# A nanobody against an archaeal lipoate–protein ligase

The target was an archaeal lipoate–protein ligase, possibly a single domain of it.

Target sequence: MRTITHVYKPKDGKMIRVILALDNGKISKVVFAGDFFIDPPEKIKELENTLNGKGIEEALHLIETLLGEKVNLIGCSIEDFKKALHEAYTKSRA

The binder was a 118-residue nanobody (VHH), numbered here sequentially rather than by an antibody scheme.

Starting sequence: EVQLQESGGGLVQAGGSLRLSCAASGSLSSSLIVGWYRQAPGKQREVVAVIFSDGDTKYVDSVKGRFTISRDNAKNTVYLQMNSLKPEDTAVYYCNVFDSNRPGHAEWGKGTLVTVSS

In silico complex, binder last:
Amino acid sequence: MRTITHVYKPKDGKMIRVILALDNGKISKVVFAGDFFIDPPEKIKELENTLNGKGIEEALHLIETLLGEKVNLIGCSIEDFKKALHEAYTKSRA
Amino acid sequence: EVQLQESGGGLVQAGGSLRLSCAASGSLSSSLIVGWYRQAPGKQREVVAVIFSDGDTKYVDSVKGRFTISRDNAKNTVYLQMNSLKPEDTAVYYCNVFDSNRPGHAEWGKGTLVTVSS
């Protein structure tokens, strides 16, 4: 199983590093790291766990849902997370 | 594992100042992001200030211009300078770390109580 690491630096935001592995086109491992801050910090693990087993389209929707309520994301945006994952996905399939 | 201890809270009149300290047991890695949080009675704990690994700082709107977060790596300590305090700032204040290279955060400390009287 191939694991890739992709770094996305938004123009006016903090860096997001995505570690991604796919299994039959679905996420089998994803880690979000980088220079952003999220409160509550447990939300990152919740997101990573929720994305396991999902295809890319559903994963992008889940990012919006899970980070869109009761979360303080500081240093980058929900759109930055979506773009970081999508770029990692594209890179992983190439 | 980093353990964190908050201190410096107390009773202060509105308009007053306090400086909170967040002392770490063990070395604070330069890659760690540190946040100050507060929890008012009956409310959820919320972040109020963050200092990033590159030294950048961010604040929630309700404290911007009044609170200053700073970091002294030599003393392994993060500070929150609170000026122009308001009764709404009354809360237990906590610090914690966010490690972009390891999931999770340190155990929450007991916090330090700040009471602002009108």

The site centred on target residues A33 to D39, a stretch of strand and loop containing acidic D35 and aromatic F36 and F37. Around it lay K14, R17, I74 and the helical P41.

All structures and binding changes here were computed, not measured. Each variant was built on and compared with the template, the best design up to that point.

## CDR3 along the central stretch

G35N+F98W was a predicted loser for binding. Binder F98, in CDR3, had rested against target F36, F37, I38 and P41, while binder G35, in CDR1, had made no consistent contact. The variant could not be placed reliably on the target. Both edits added bulk, so crowding by either was possible.

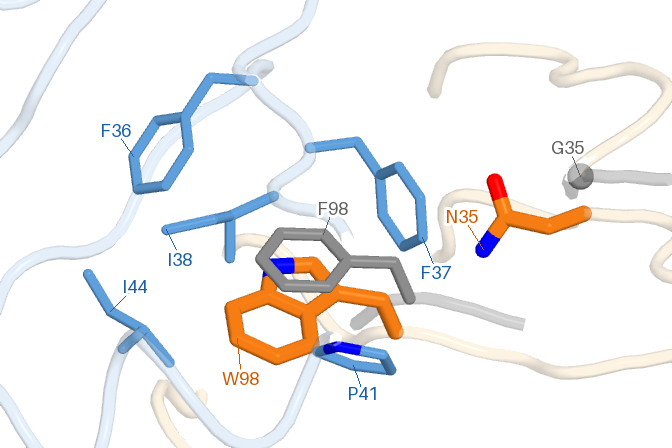
Binder edits F98W and G35N near target F36, F37, I38 and P41, with old side chains in gray, new ones in orange and target residues in blue. The close-ups each come from a single predicted structure, whose polar contacts are dashed; the description keeps to bonds found in a majority of the models.

D56W+S100M tended to worsen modelled binding. Binder D56, in CDR2, had formed a salt bridge with target K14, and binder S100 had touched target A33 and hydrogen-bonded to the backbone of G34. No dependable complex emerged. Tryptophan cannot supply the charge and methionine lacks serine's hydroxyl, so either could have been responsible.

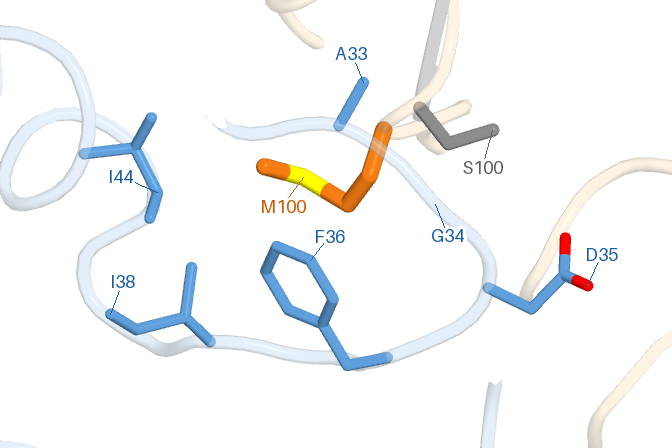
Binder edit S100M near target A33, G34 and D35.

With F98N+P103V, the predicted verdict was essentially no change, and the template stayed. Binder N98 kept only target F37 from the old ring's contacts, while position 103 traded target K45 for F36 and I44. Binder S100 now bonded to target G34 backbone to backbone. The valine may have made up for the lost hydrophobic contact.

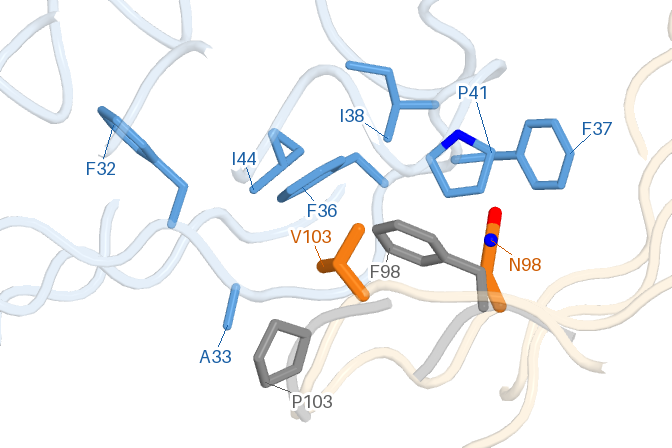
Binder edits F98N and P103V near target F36, F37, P41 and I44.

## CDR2 and CDR3 around target K14 and D35

Predicted affinity decreased following D54L+S100G, and the binding arrangement became uncertain. Leucine removed the charge that had paired binder D54 with target K14. Glycine removed the binder side chain beside target A33 and G34 and may have loosened CDR3. The two effects could not be separated.

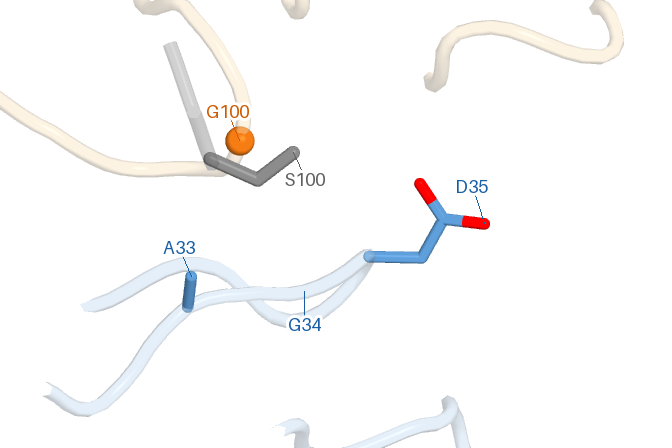
Binder edit S100G near target A33, G34 and D35.

F52L was a heavy loser for predicted binding. Binder F52, in CDR2, had lain against target K14, D35, F36, F37 and I74, and with leucine no reliable placement was found. This lone edit suggested that hydrophobicity was not enough, and that the broad, flat ring was needed to span the patch.

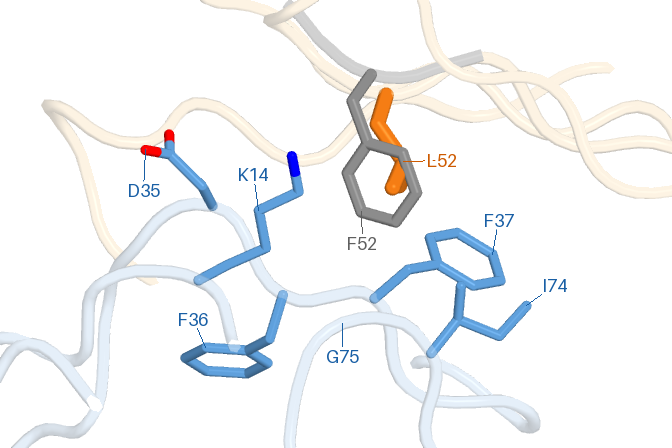
Binder edit F52L near target K14, D35, F36, F37 and I74.

S53N+F98R tended to improve modelled binding, and the variant became the template. Binder S53 had only grazed target D35, whereas the longer N53 hydrogen-bonded to it. Binder R98 kept contact with target F37 and P41 and added a hydrogen bond to the I38 backbone, as arginine's hydrocarbon stem and polar tip allow. Binder Y37 also gained a hydrogen bond to target D39, and binder S100 settled against D35 and paired its backbone with G34. Either edit, or both, could have driven the gain.

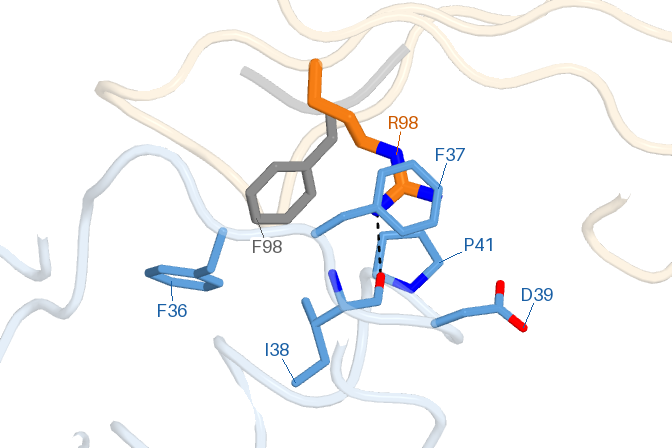
Binder edit F98R near target F37, I38, D39 and P41.

For D56R+S100G, the computed verdict was severe impairment, with no trustworthy complex. Arginine put a positive charge where binder D56 had paired with the positive target K14. Glycine dropped the serine side chain at a position that had hydrogen-bonded to target D35. Repulsion and a looser CDR3 were both plausible causes.

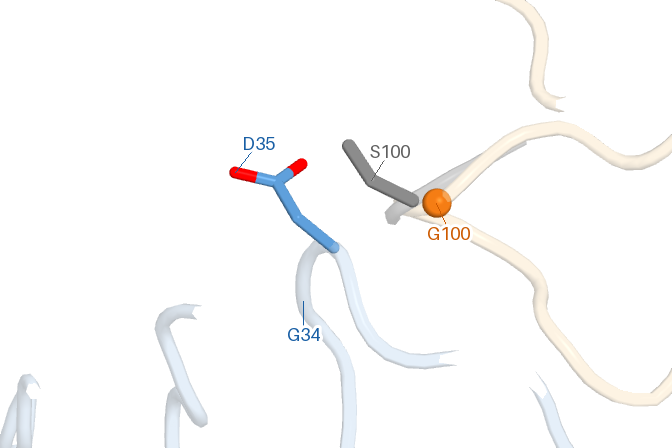
Binder edit S100G near target G34 and D35.

Expected affinity fell following G35D+N53R. Binder R53 turned a hydrogen bond with target D35 into a salt bridge, and the binder's new aspartate at 35 met target F37. However, binder R98 lost target P41 and shifted its hydrogen bond from the I38 backbone to that of F36, while binder S100 sat less closely against target D35. Disturbing CDR3, or placing a charge against a nonpolar ring, may have outweighed the salt bridge.

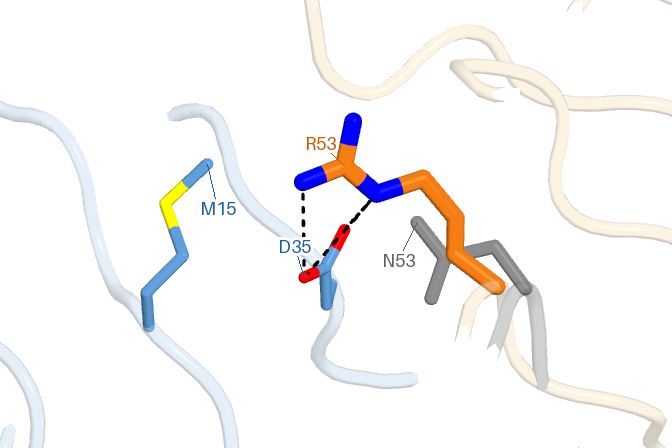
Binder edit N53R near target M15 and D35.

## The rim of the interface

S31N+G55D was a predicted winner and was carried into the template. Neither binder position, 31 in CDR1 or 55 in CDR2, touched the target consistently before or after, so the contacts did not explain the gain.

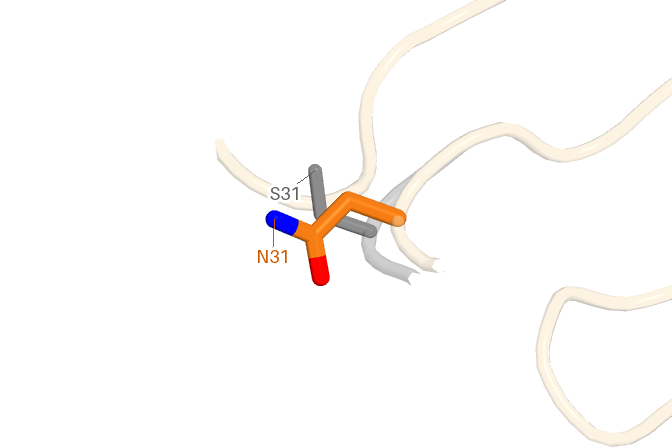
Binder edit S31N, with no target residue close enough to be drawn.

K58Y tended to strengthen modelled binding and was also kept. Both side chains at this CDR2 position touched target I74, but an aromatic face probably suited that nonpolar residue better than a flexible, charged lysine. Binder V47 gained contact with target D39, while binder F52 lost contact with target G75.

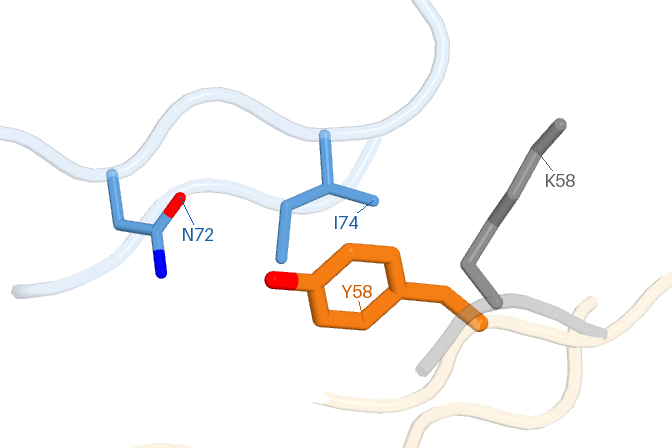
Binder edit K58Y near target N72 and I74.

With N53S+G104S, the predicted verdict was impairment. Binder S104, in CDR3, reached target I44, which glycine had only brushed. Returning binder position 53 to serine gave up the hydrogen bond and close contact with target D35. That loss was the likelier cause, though it was not tested alone.

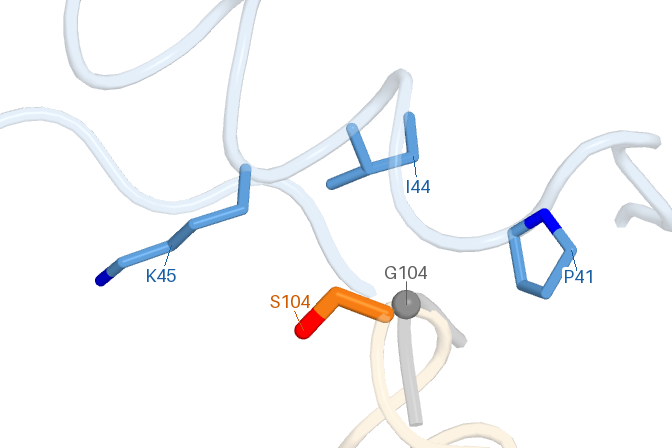
Binder edit G104S near target P41, I44 and K45.

## The aromatic patch and the G34–D35 turn

Computed affinity dropped sharply following F52Y+N96H. Binder Y52 hydrogen-bonded to the backbone of target I74 but lost the ring's close contact with F36 and I74. Binder H96 reached target P41, where asparagine had only skimmed F37. Binder R98 left target F37 and bonded to the G34 and F36 backbone, and the framework residues Y37 and R45 lost their hydrogen bond and salt bridge to target D39. Either larger side chain may have pushed the binder out of position.

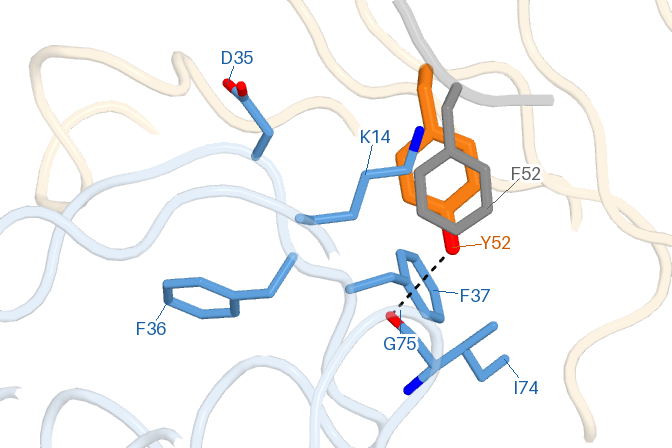
Binder edit F52Y near target K14, F36, F37 and I74.

L32N+S100N came out a winner for predicted binding and became the template. Binder position 32, in CDR1, stayed clear of the target. Like serine, binder N100 paired its backbone with target G34 and hydrogen-bonded to D35, although it fitted less closely against D35. With no new contact, the source of the gain was unclear.

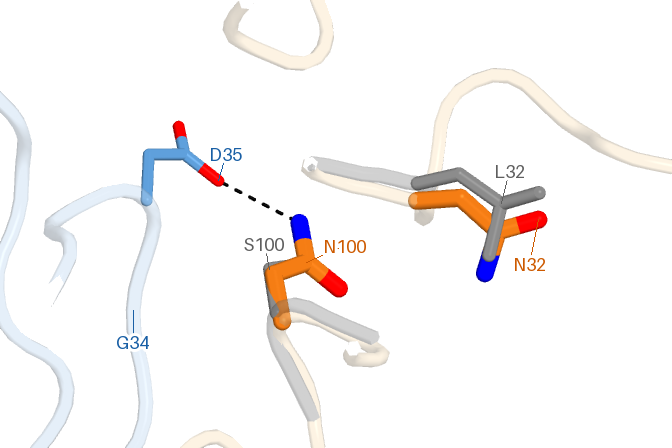
Binder edits S100N and L32N, with target G34 and D35.

F52L+N100A tended to weaken modelled binding. Binder L52 retained only target K14, losing F36, F37 and I74, although binder V50 picked up I74. Binder A100 kept the backbone bond to target G34 but had no polar group for D35. The leucine's lost contacts fitted the earlier F52L result, and the alanine may have added to the cost.

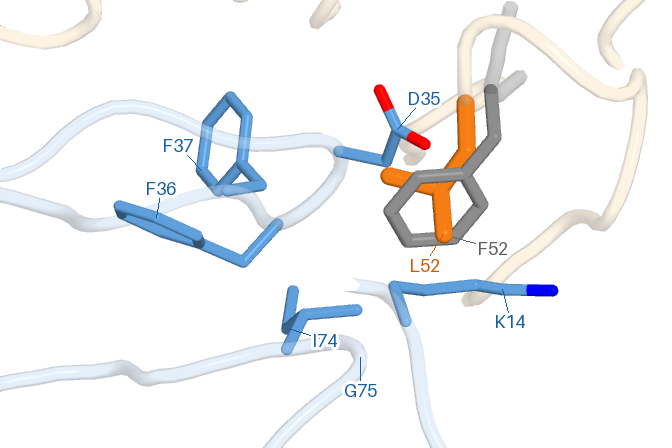
Binder edit F52L near target K14, F36, F37 and I74.

For V50M+N53E, the predicted verdict was major impairment. Binder M50, in CDR2, touched target F37 as valine had. Binder E53 retained a hydrogen bond to target D35, now through the backbone, but brought a negative charge next to it. Binder Y37, V47 and P103 lost, respectively, the hydrogen bond to target D39 and the contacts with F37 and F36. Repulsion was a likely cause, though methionine's bulk could have contributed.

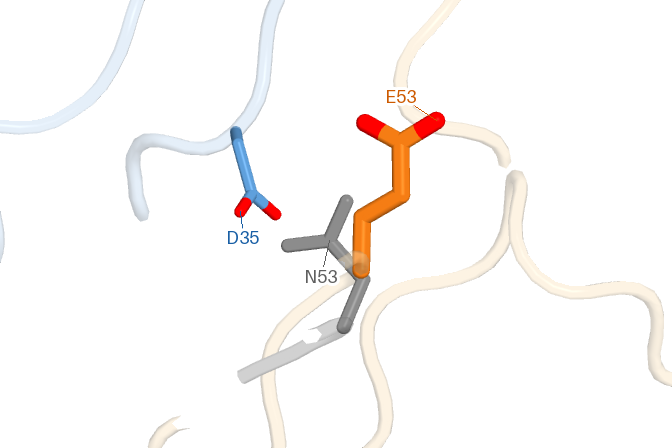
Binder edit N53E near target D35.

Predicted affinity declined following R98M+N100H. Binder H100 preserved asparagine's interactions with target G34 and D35. Binder M98 lay against target F37 and I38 but lost P41 and the hydrogen bond to the I38 backbone, and binder Y37 lost its bond to target D39. These changes pointed toward the missing arginine without isolating it.

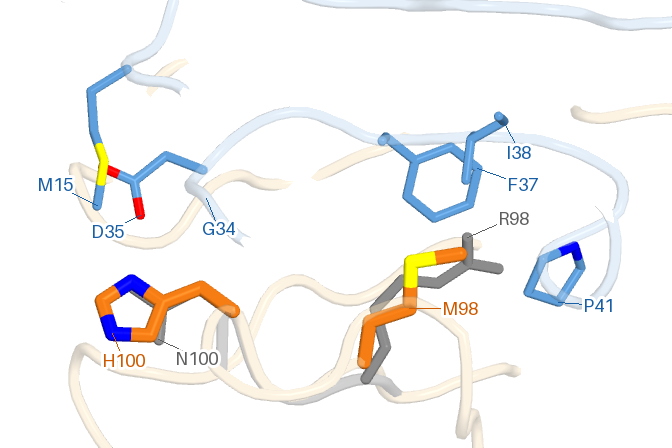
Binder edits N100H and R98M near target G34, D35, F37, I38 and P41.

## The whole interface

The best design carried S31N+L32N+S53N+G55D+K58Y+F98R+S100N. It was predicted to bind far better than the start, with a confidently modelled interface.

Final sequence: EVQLQESGGGLVQAGGSLRLSCAASGSLSSNNIVGWYRQAPGKQREVVAVIFNDDDTYYVDSVKGRFTISRDNAKNTVYLQMNSLKPEDTAVYYCNVRDNNRPGHAEWGKGTLVTVSS

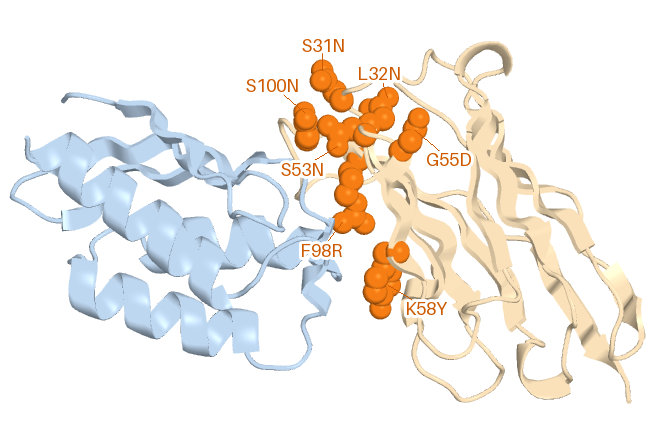
The final complex, with the target in pale blue, the binder in pale orange and side chains that differ from the start as orange spheres.

The predictions favored a hydrophobic centre ringed by polar partners. Binder I33, Y37, V47, V50 and F52 covered target F37, and tyrosine at binder 58 suited target I74. The clearest single-edit evidence supported this tyrosine and phenylalanine at binder 52.

Around that centre, the favored pattern, drawn mostly from paired edits, placed binder D54 and D56 against target K14, and neutral hydrogen-bonding side chains at binder 53 and 100 against target D35. Binder R98 reached the target I38 backbone, binder N101 bonded to target R17, and binder Y37 and R45 held target D39.

The predictions disfavored variants that replaced binder F52, removed either aspartate facing target K14, put either charge at binder 53, enlarged binder G35, or cut binder 100 down to glycine or alanine. A new salt bridge or hydrogen bond did not improve predicted binding when contacts along the target's F36–P41 stretch were lost with it.